The target here is molybdopterin converting factor 2 (subunit 1) from Legionellaceae, a small protein of the family that helps build the molybdenum cofactor. The sequence used may be a single domain of it.

Target sequence: MYEYQLIEFSSERKEIQLVSNKSNLQQILAEFYKEKYEQLFDEEGCSKGYISVFINSKQMTSTKDITLRSNDEICIVASISGG

The binder is a nanobody, a single antibody domain that reaches its target mainly through three loops, CDR1, CDR2 and CDR3. Its residues are numbered straight along the chain, not by an antibody scheme.

Starting nanobody: QVQLAETGGGLVQPGGARTLSCAASESINSFLLMGWYRQAPGKPRELVAEILINGAKRYGDSLKGRFTISRDNAANTVNLQMNNLAPEDTALYYCNAFRAARGGSNDYWGQGTQVTVSS

Predicted complex (target, then binder):
Amino acid sequence: MYEYQLIEFSSERKEIQLVSNKSNLQQILAEFYKEKYEQLFDEEGCSKGYISVFINSKQMTSTKDITLRSNDEICIVASISGG
Amino acid sequence: QVQLAETGGGLVQPGGARTLSCAASESINSFLLMGWYRQAPGKPRELVAEILINGAKRYGDSLKGRFTISRDNAANTVNLQMNNLAPEDTALYYCNAFRAARGGSNDYWGQGTQVTVSS
């Protein structure tokens, strides 16, 4: 089993520890987000709308074909329109 | 050890403008994001603005488009331009920097700079 830290940046920061037998980023995110995964990412693993994905502070243009190591940090940053 | 230093605070009249600057002891481009939070007495700390390493910007909902965050690589600062200031903008403004790495993330804060809008 692998352990990952997922940090969501939306209106606030949420830190979530993930435990999974997967090391592929797309599979990890699909496992966590379930039905919501298709709202966030397309079939090529690219984010929809204003979502950015970072692994250990390095931006990923797609979640496809990305292999993580245990204790990697996954940051999901949602853009918020200024009012 | 990361140090953040805010400058630019002070007393300002309603309708005035002010620029806050946050200088970092490391390259500002070593962080995933840098930004500004504020806290008025008796209120929770709230997001004002932040800028990601890729240039994307996020603003707090209560600002009504009056504030702009920017990165100045030559000065190694992250700046907050505040326009049309009102008494409700009176607060202690904090610089924040965040970096994620394997095994943990690091969240750094400055000491804060006071902005006071006279009523």
């Amino acid at each position: 089993m692998y352990e990952y830290q997922l940090i969501e940046f939306s209106s606030e920061r949420k830190e979530i520890q993930l435990v999974s037998n997967k090391s592929n980023l797309q599979q990890i995110l699909a496992e966590f987000y379930k039905e919501k995964y298709e709202q966030l990412f397309d079939e090529e693993g690219c984010s929809k709308g204003y979502i950015s994905v970072f692994i250990n502070s390095k931006q990923m243009t797609s979640t496809k074909d990305i292999t993580l190591r245990s204790n990697d940090e996954i940051c999901i940053v949602a853009s918020i329109s200024g009012g | 050890q990361v140090q953040l230093a805010e400058t630019g605070g002070g007393l300002v009249q309603p309708g005035g403008a002010r620029t806050l600057s946050c200088a970092a002891s490391e390259s500002i481009n070593s962080f995933l994001l840098m930004g500004w939070y504020r806290q008025a007495p008796g209120k929770p700390r709230e997001l004002v603005a932040e800028i990601l390493i890729n240039g994307a910007k996020r603003y707090g909902d209560s600002l009504k488009g009056r504030f702009t965050i920017s990165r100045d690589n030559a000065a190694n600062t992250v700046n907050l331009q505040m326009n049309n200031l009102a008494p409700e903008d009176t607060a202690l403004y904090y610089c924040n920097a965040f970096r994620a790495a394997r095994g943990g993330s690091n969240d750094y804060w400055g000491q804060g700079t006071q902005v006071t809008v006279s009523s």

The site on the target is a patch of β-strands bordered by loops. Its strands present greasy side chains, among them Ile7, Phe9, Phe54, Cys75 and Val77, next to two charged ones, Arg13 and Glu73. Around them lie polar loop residues such as Ser10, Ser57 and Gln59, and a charged stretch from Arg69 to Asp72. In the starting complex, CDR1 and CDR2 of the nanobody covered much of the greasy area, while CDR3 ran along Arg13, Glu73 and the charged loop. Structures and binding effects alike were computed by a model, not measured at the bench.

The first variant carried Leu52→Phe, in CDR2. In the presence of this change, predicted binding to the target appeared greatly enhanced. The parent's Leu52 had sat against the target's Phe54 and Val77. The new Phe52 kept Val77 but met Phe9 instead of Phe54, and the binder's neighboring Asn54 moved onto Phe54, giving up a hydrogen bond to Gln59. A broad aromatic ring suits a greasy surface like this one, which may be why the exchange paid off. Phe52 was carried forward into the parent sequence.

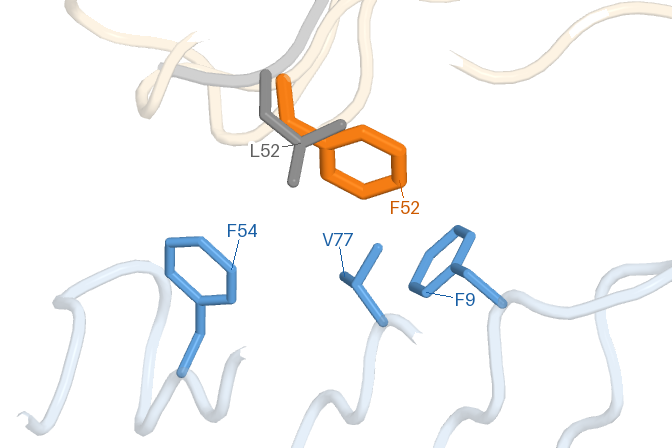
Close-up of Leu52→Phe, with the old side chain in gray, the new one in orange and the target's Phe9, Phe54 and Val77 in blue. Here and below, any dashes link polar atoms that lie close in one sampled model; the text follows the consensus of the predictions, so the two can differ.

Next came Phe98→Tyr, in CDR3. Versus the parent sequence, this variant was probably the weaker binder, according to the prediction. Phe98 had rested on the target's Ile7, Phe9 and Arg13. Tyr98 kept only Ile7 and gained a hydrogen bond to Glu73, while the binder's Gly104 lost its own backbone hydrogen bond to that same glutamate. The new polar contact probably did not make up for the lost packing. Phe98 stayed.

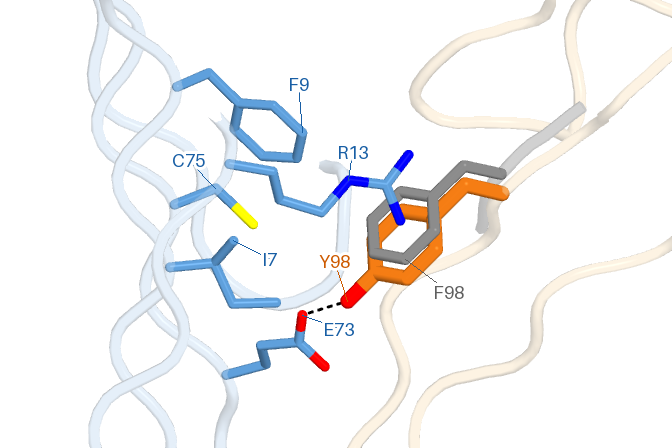
Close-up of Phe98→Tyr, with the target's Ile7, Phe9, Arg13, Glu73 and Cys75.

Gly104→Asn changed another CDR3 position. Following this change, the modelled complex showed essentially unchanged binding. Gly104 had offered a backbone hydrogen bond to the target's Glu73; Asn104 made no steady contact at all. The binder's Ser105 took over, hydrogen bonding to Glu73, and that substitution may explain why so little was lost. The parent kept its glycine.

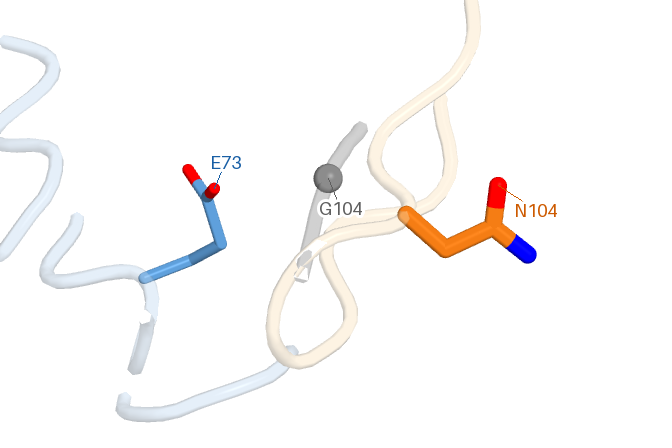
Close-up of Gly104→Asn, with the target's Glu73.

The following variant had Arg58→Leu, in CDR2. Swapped into the parent sequence, the change boosted predicted binding to the target. Arg58 had lain against Phe9, with its side chain hydrogen bonded to the backbone of Ser10. Leu58 gave up that hydrogen bond but packed on Phe9, Ser10 and Ser79. An uncharged, greasy side chain is probably easier to bury beside Phe9 than a charged one. Leu58 joined the parent sequence.

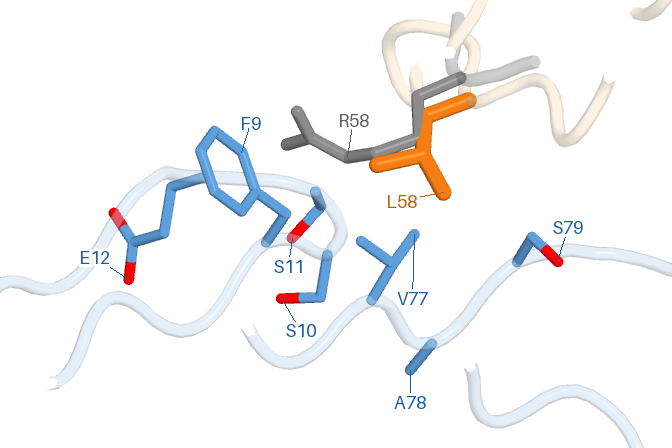
Close-up of Arg58→Leu, with the target's Phe9, Ser10, Ser11, Glu12, Val77, Ala78 and Ser79.

Four changes then arrived together: Ala56→Val + Phe98→Tyr + Gly104→Asn + Asn106→Lys. In our computational screen, the combination was predicted to strengthen binding. This time Tyr98 held on to Ile7, Phe9 and Arg13, and also both packed against and hydrogen bonded to Glu73. Val56 only grazed the target, now reaching Ser52 as well as Val77 and Ser79, and neither Asn104 nor Lys106 made a steady contact. Elsewhere in the binder, Leu47 reached Ser11, Leu58 added Val77, and Asn96 hydrogen bonded to Arg13. The fuller set of contacts fits the gain, but the four changes cannot be separated, and Phe98→Tyr on its own had looked worse in an earlier parent. All four were carried forward.

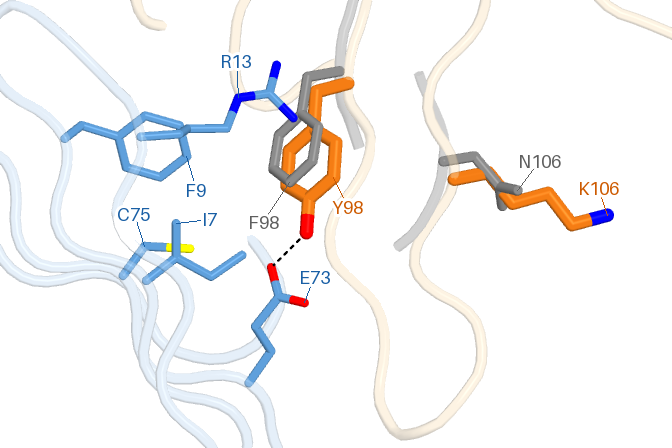
Close-up of Phe98→Tyr and Asn106→Lys, with the target's Ile7, Phe9, Arg13, Glu73 and Cys75.

Another four-part variant combined Asn54→Asp + Leu58→Val + Ala100→Met + Asp107→Asn. Incorporating these changes was expected to reduce affinity severely. In the parent, Asn54 hydrogen bonded to the target's Ser52, Leu58 covered Phe9, Ser10, Val77 and Ser79, Ala100 fitted against Asn56, Ser57 and Glu73, and Asp107 formed a salt bridge with Arg13. The model could not place the altered binder with any certainty, so there are no new contacts to compare. Asparagine has no charge with which to keep the salt bridge to Arg13, which may be part of the problem, though the variant cannot show how much each change cost. None was kept.

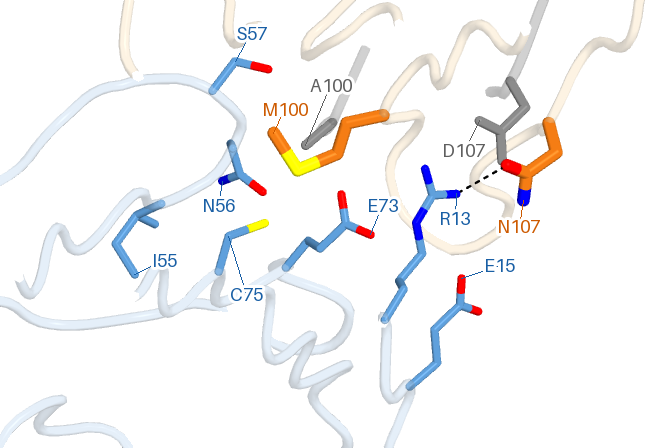
Close-up of Ala100→Met and Asp107→Asn, with the target's Arg13, Glu15, Ile55, Asn56, Ser57, Glu73 and Cys75.

Asn29→Asp tested a residue in CDR1. In the presence of this change, predicted binding to the target appeared about the same. Neither the old asparagine nor the new aspartate had a steady contact with the target, so the added negative charge probably had little there to act on. Asn29 remained.

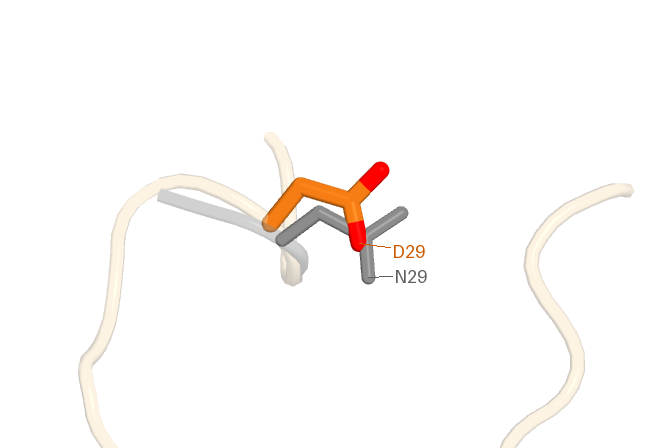
Close-up of Asn29→Asp, with no target residue near enough to be drawn.

Ile53→Asn moved back to CDR2. Versus the parent sequence, this variant was probably an equally good binder, as far as the prediction can tell. Ile53 had packed on the target's Phe54; Asn53 instead used its side chain to hydrogen bond to the backbone of Ser57. Around it, the binder's Phe52 picked up Phe54 and Leu32 picked up Phe9, while Leu47 lost Ser11. The new polar contact and the shifted packing may have offset what the isoleucine had given. The parent kept Ile53.

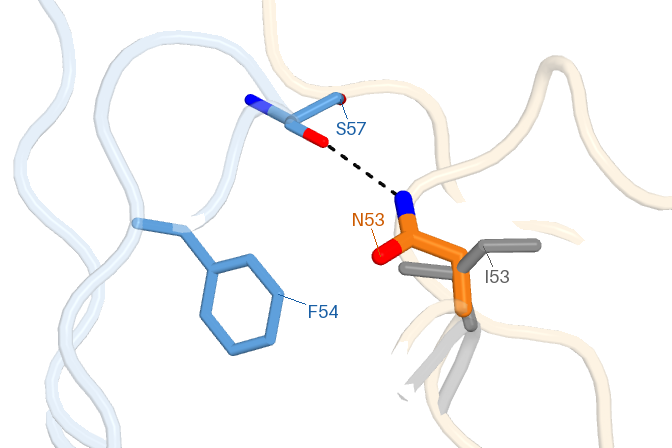
Close-up of Ile53→Asn, with the target's Phe54 and Ser57.

Leu58→Lys put a positive charge back at position 58. Following this change, the binder–target complex showed impaired binding in the prediction. Lys58 still touched Phe9 and Ser10, and its side chain hydrogen bonded to the backbone of Ser10 and Ala78, but the packing on Val77 and Ser79 was gone. The binder's Asn96 also lost its hydrogen bond to Arg13. As with the original arginine, the hydrogen bonds probably did not repay the cost of burying a charge. Leu58 stayed.

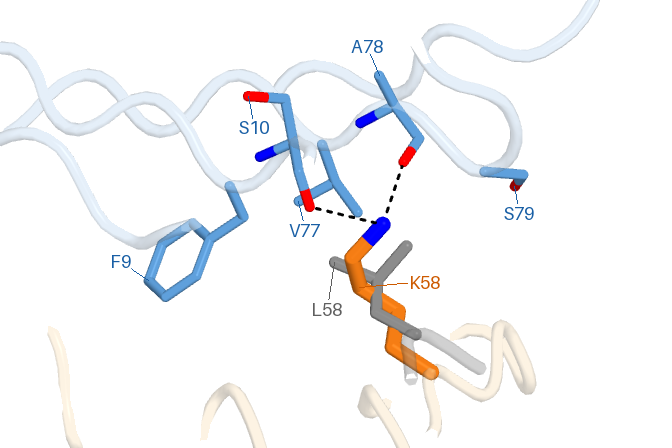
Close-up of Leu58→Lys, with the target's Phe9, Ser10, Val77, Ala78 and Ser79.

The next variant joined Gly55→Leu + Leu58→Ile + Asn96→Asp + Arg102→Tyr. Swapped into the parent sequence, this set greatly impaired predicted binding to the target. Leu55, like Gly55, touched nothing steadily. Ile58 kept Phe9 and Ser10 but lost Val77 and Ser79. Asp96 turned a hydrogen bond with Arg13 into a salt bridge, while Tyr102 lost a backbone hydrogen bond to Asn56 and contact with Asp72. The lost contacts at 58 and 102 may have outweighed the new salt bridge, but no single change can be blamed. All four were dropped.

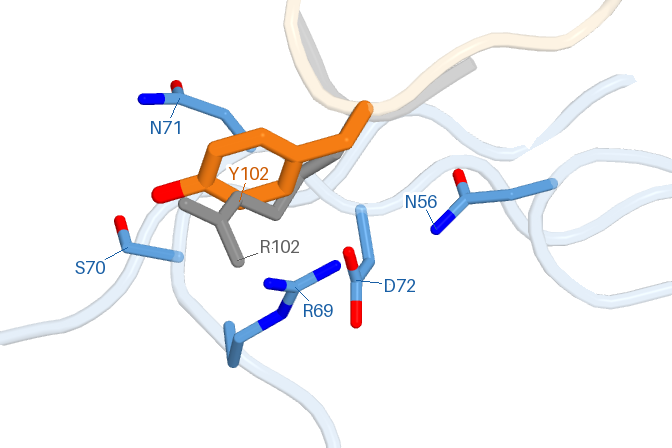
Close-up of Arg102→Tyr, with the target's Asn56, Arg69, Ser70, Asn71 and Asp72.

Asn104→Ser returned to a CDR3 position changed earlier. In our computational screen, it was predicted to leave binding essentially unchanged. Neither side chain made a steady contact with the target, so swapping one small polar group for another probably mattered little. Asn104 remained.

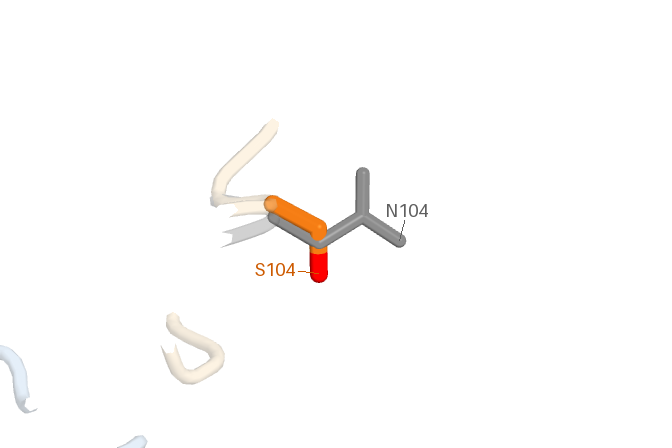
Close-up of Asn104→Ser, with no target residue near enough to be drawn.

Lys57→Thr altered the end of CDR2. Incorporating it was not expected to alter affinity noticeably. Lys57 had only brushed the target's Ser79, and Thr57 did the same, so the lysine's charge was probably not doing much for the interface. The parent kept Lys57.

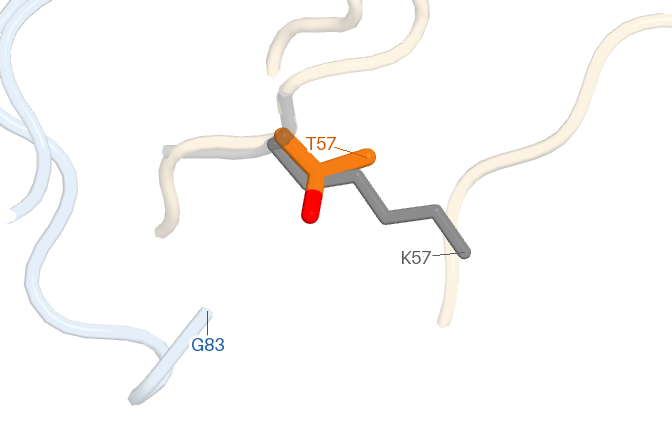
Close-up of Lys57→Thr, with the target's Gly83.

Asn104→Arg placed a large, charged side chain at position 104. In the presence of this change, predicted binding to the target again appeared about the same. Arg104 found no steady partner on the target, which suggests that this position faces away from the contacts that matter. The binder's Asn96 lost its hydrogen bond to Arg13, with no clear cost overall. Asn104 stayed.

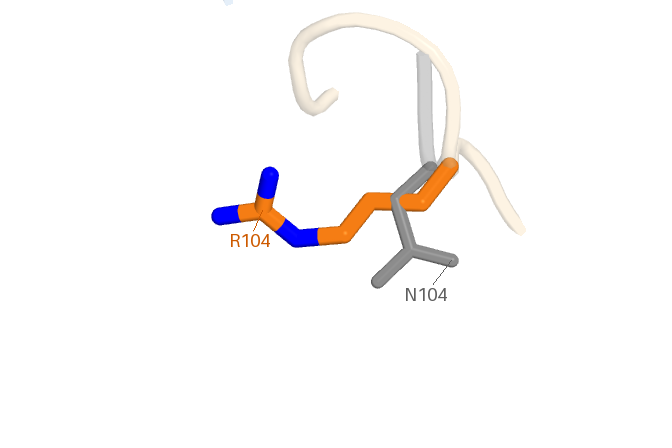
Close-up of Asn104→Arg, with no target residue near enough to be drawn.

Then came Leu32→Val + Leu58→Val + Tyr98→Gly + Gly103→Arg. Versus the parent sequence, this variant was probably a far weaker binder, by the model's estimate. Leu32 had packed on Phe54, Ser57 and Cys75, Leu58 on its four neighbors, and Tyr98 on Ile7, Phe9, Arg13 and Glu73, while Gly103 had shared a backbone-to-backbone hydrogen bond with Asn71. Once more the altered complex could not be placed reliably. Glycine has no side chain to replace the tyrosine's contacts, a likely contributor, but the four effects remain tangled. None was carried forward.

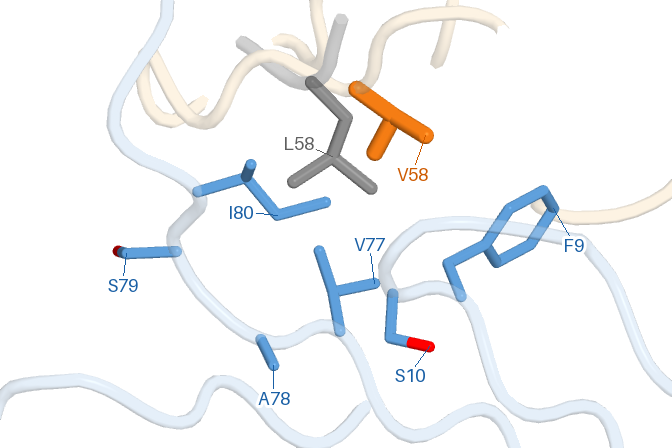
Close-up of Leu58→Val, with the target's Phe9, Ser10, Val77, Ala78, Ser79 and Ile80.

Gly55→Ile tested one CDR2 position alone. Following this change, the modelled complex showed impaired binding. Neither Gly55 nor Ile55 made a steady contact with the target, and no other contact changed, so the contacts do not explain the loss. Gly55 was retained.

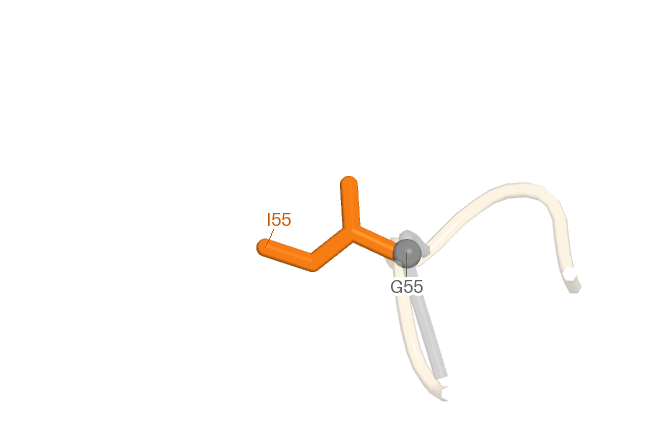
Close-up of Gly55→Ile, with no target residue near enough to be drawn.

The last variant combined Phe52→Tyr + Tyr98→Phe + Arg99→Met + Gly103→Ser. Swapped into the parent sequence, the set sharply impaired predicted binding to the target. Tyr52 kept Phe9 and Val77, Met99 grazed Ser57 just as Arg99 had, and Ser103 preserved the backbone hydrogen bond with Asn71. Phe98, however, lost both the packing and the hydrogen bond to Glu73, and the binder's Leu58 came away from Phe9 and Val77. Those losses may account for some of the drop, though the changes were not tested apart. The parent sequence stood.

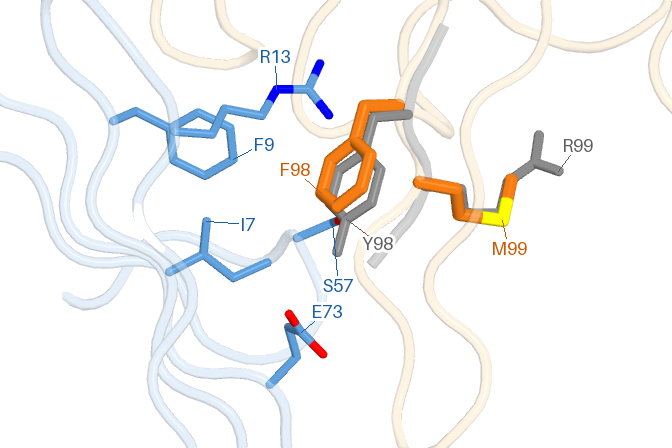
Close-up of Tyr98→Phe and Arg99→Met, with the target's Ile7, Phe9, Arg13, Ser57 and Glu73.

The best design overall was therefore the parent that already carried Leu52→Phe, Arg58→Leu, Ala56→Val, Phe98→Tyr, Gly104→Asn and Asn106→Lys. It was predicted to bind far better than the starting nanobody.

Final nanobody: QVQLAETGGGLVQPGGARTLSCAASESINSFLLMGWYRQAPGKPRELVAEIFINGVKLYGDSLKGRFTISRDNAANTVNLQMNNLAPEDTALYYCNAYRAARGNSKDYWGQGTQVTVSS

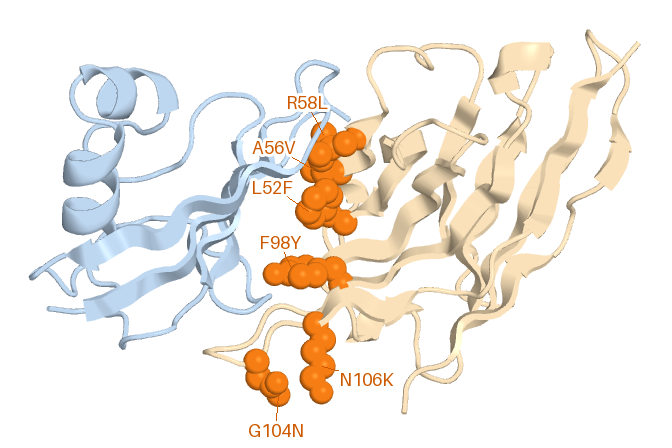
The whole final complex, with the target in pale blue, the binder in pale orange and the side chains that differ from the start shown as orange spheres.

What does this target want from a binder? The predictions favor greasy side chains over its Phe9, Phe54 and Val77. At binder position 52, phenylalanine was clearly preferred to leucine; tyrosine there was seen only in a losing combination. At position 58, leucine did better than either arginine or lysine, so a positive charge is best avoided there. Valine and isoleucine appeared at 58 only within poor combinations, which leaves them doubtful rather than excluded. Position 53 was more tolerant, accepting isoleucine or asparagine.

Beside the greasy patch, Arg13 and Glu73 call for polar partners. In the best design, Asp107 pairs with Arg13, and Tyr98 meets both residues while still packing on Ile7 and Phe9. The case for tyrosine at 98 depends on its surroundings, since it looked worse alone in an earlier parent and better later in company. Along the target's charged loop, keeping Arg102 and the backbone contact of Gly103 looks prudent, though changes at both were tested only in groups. Position 55 is best left as glycine: isoleucine weakened predicted binding even without touching the target. Positions 29, 57 and 104 tolerated the single changes tried, so they seem to offer freedom rather than affinity.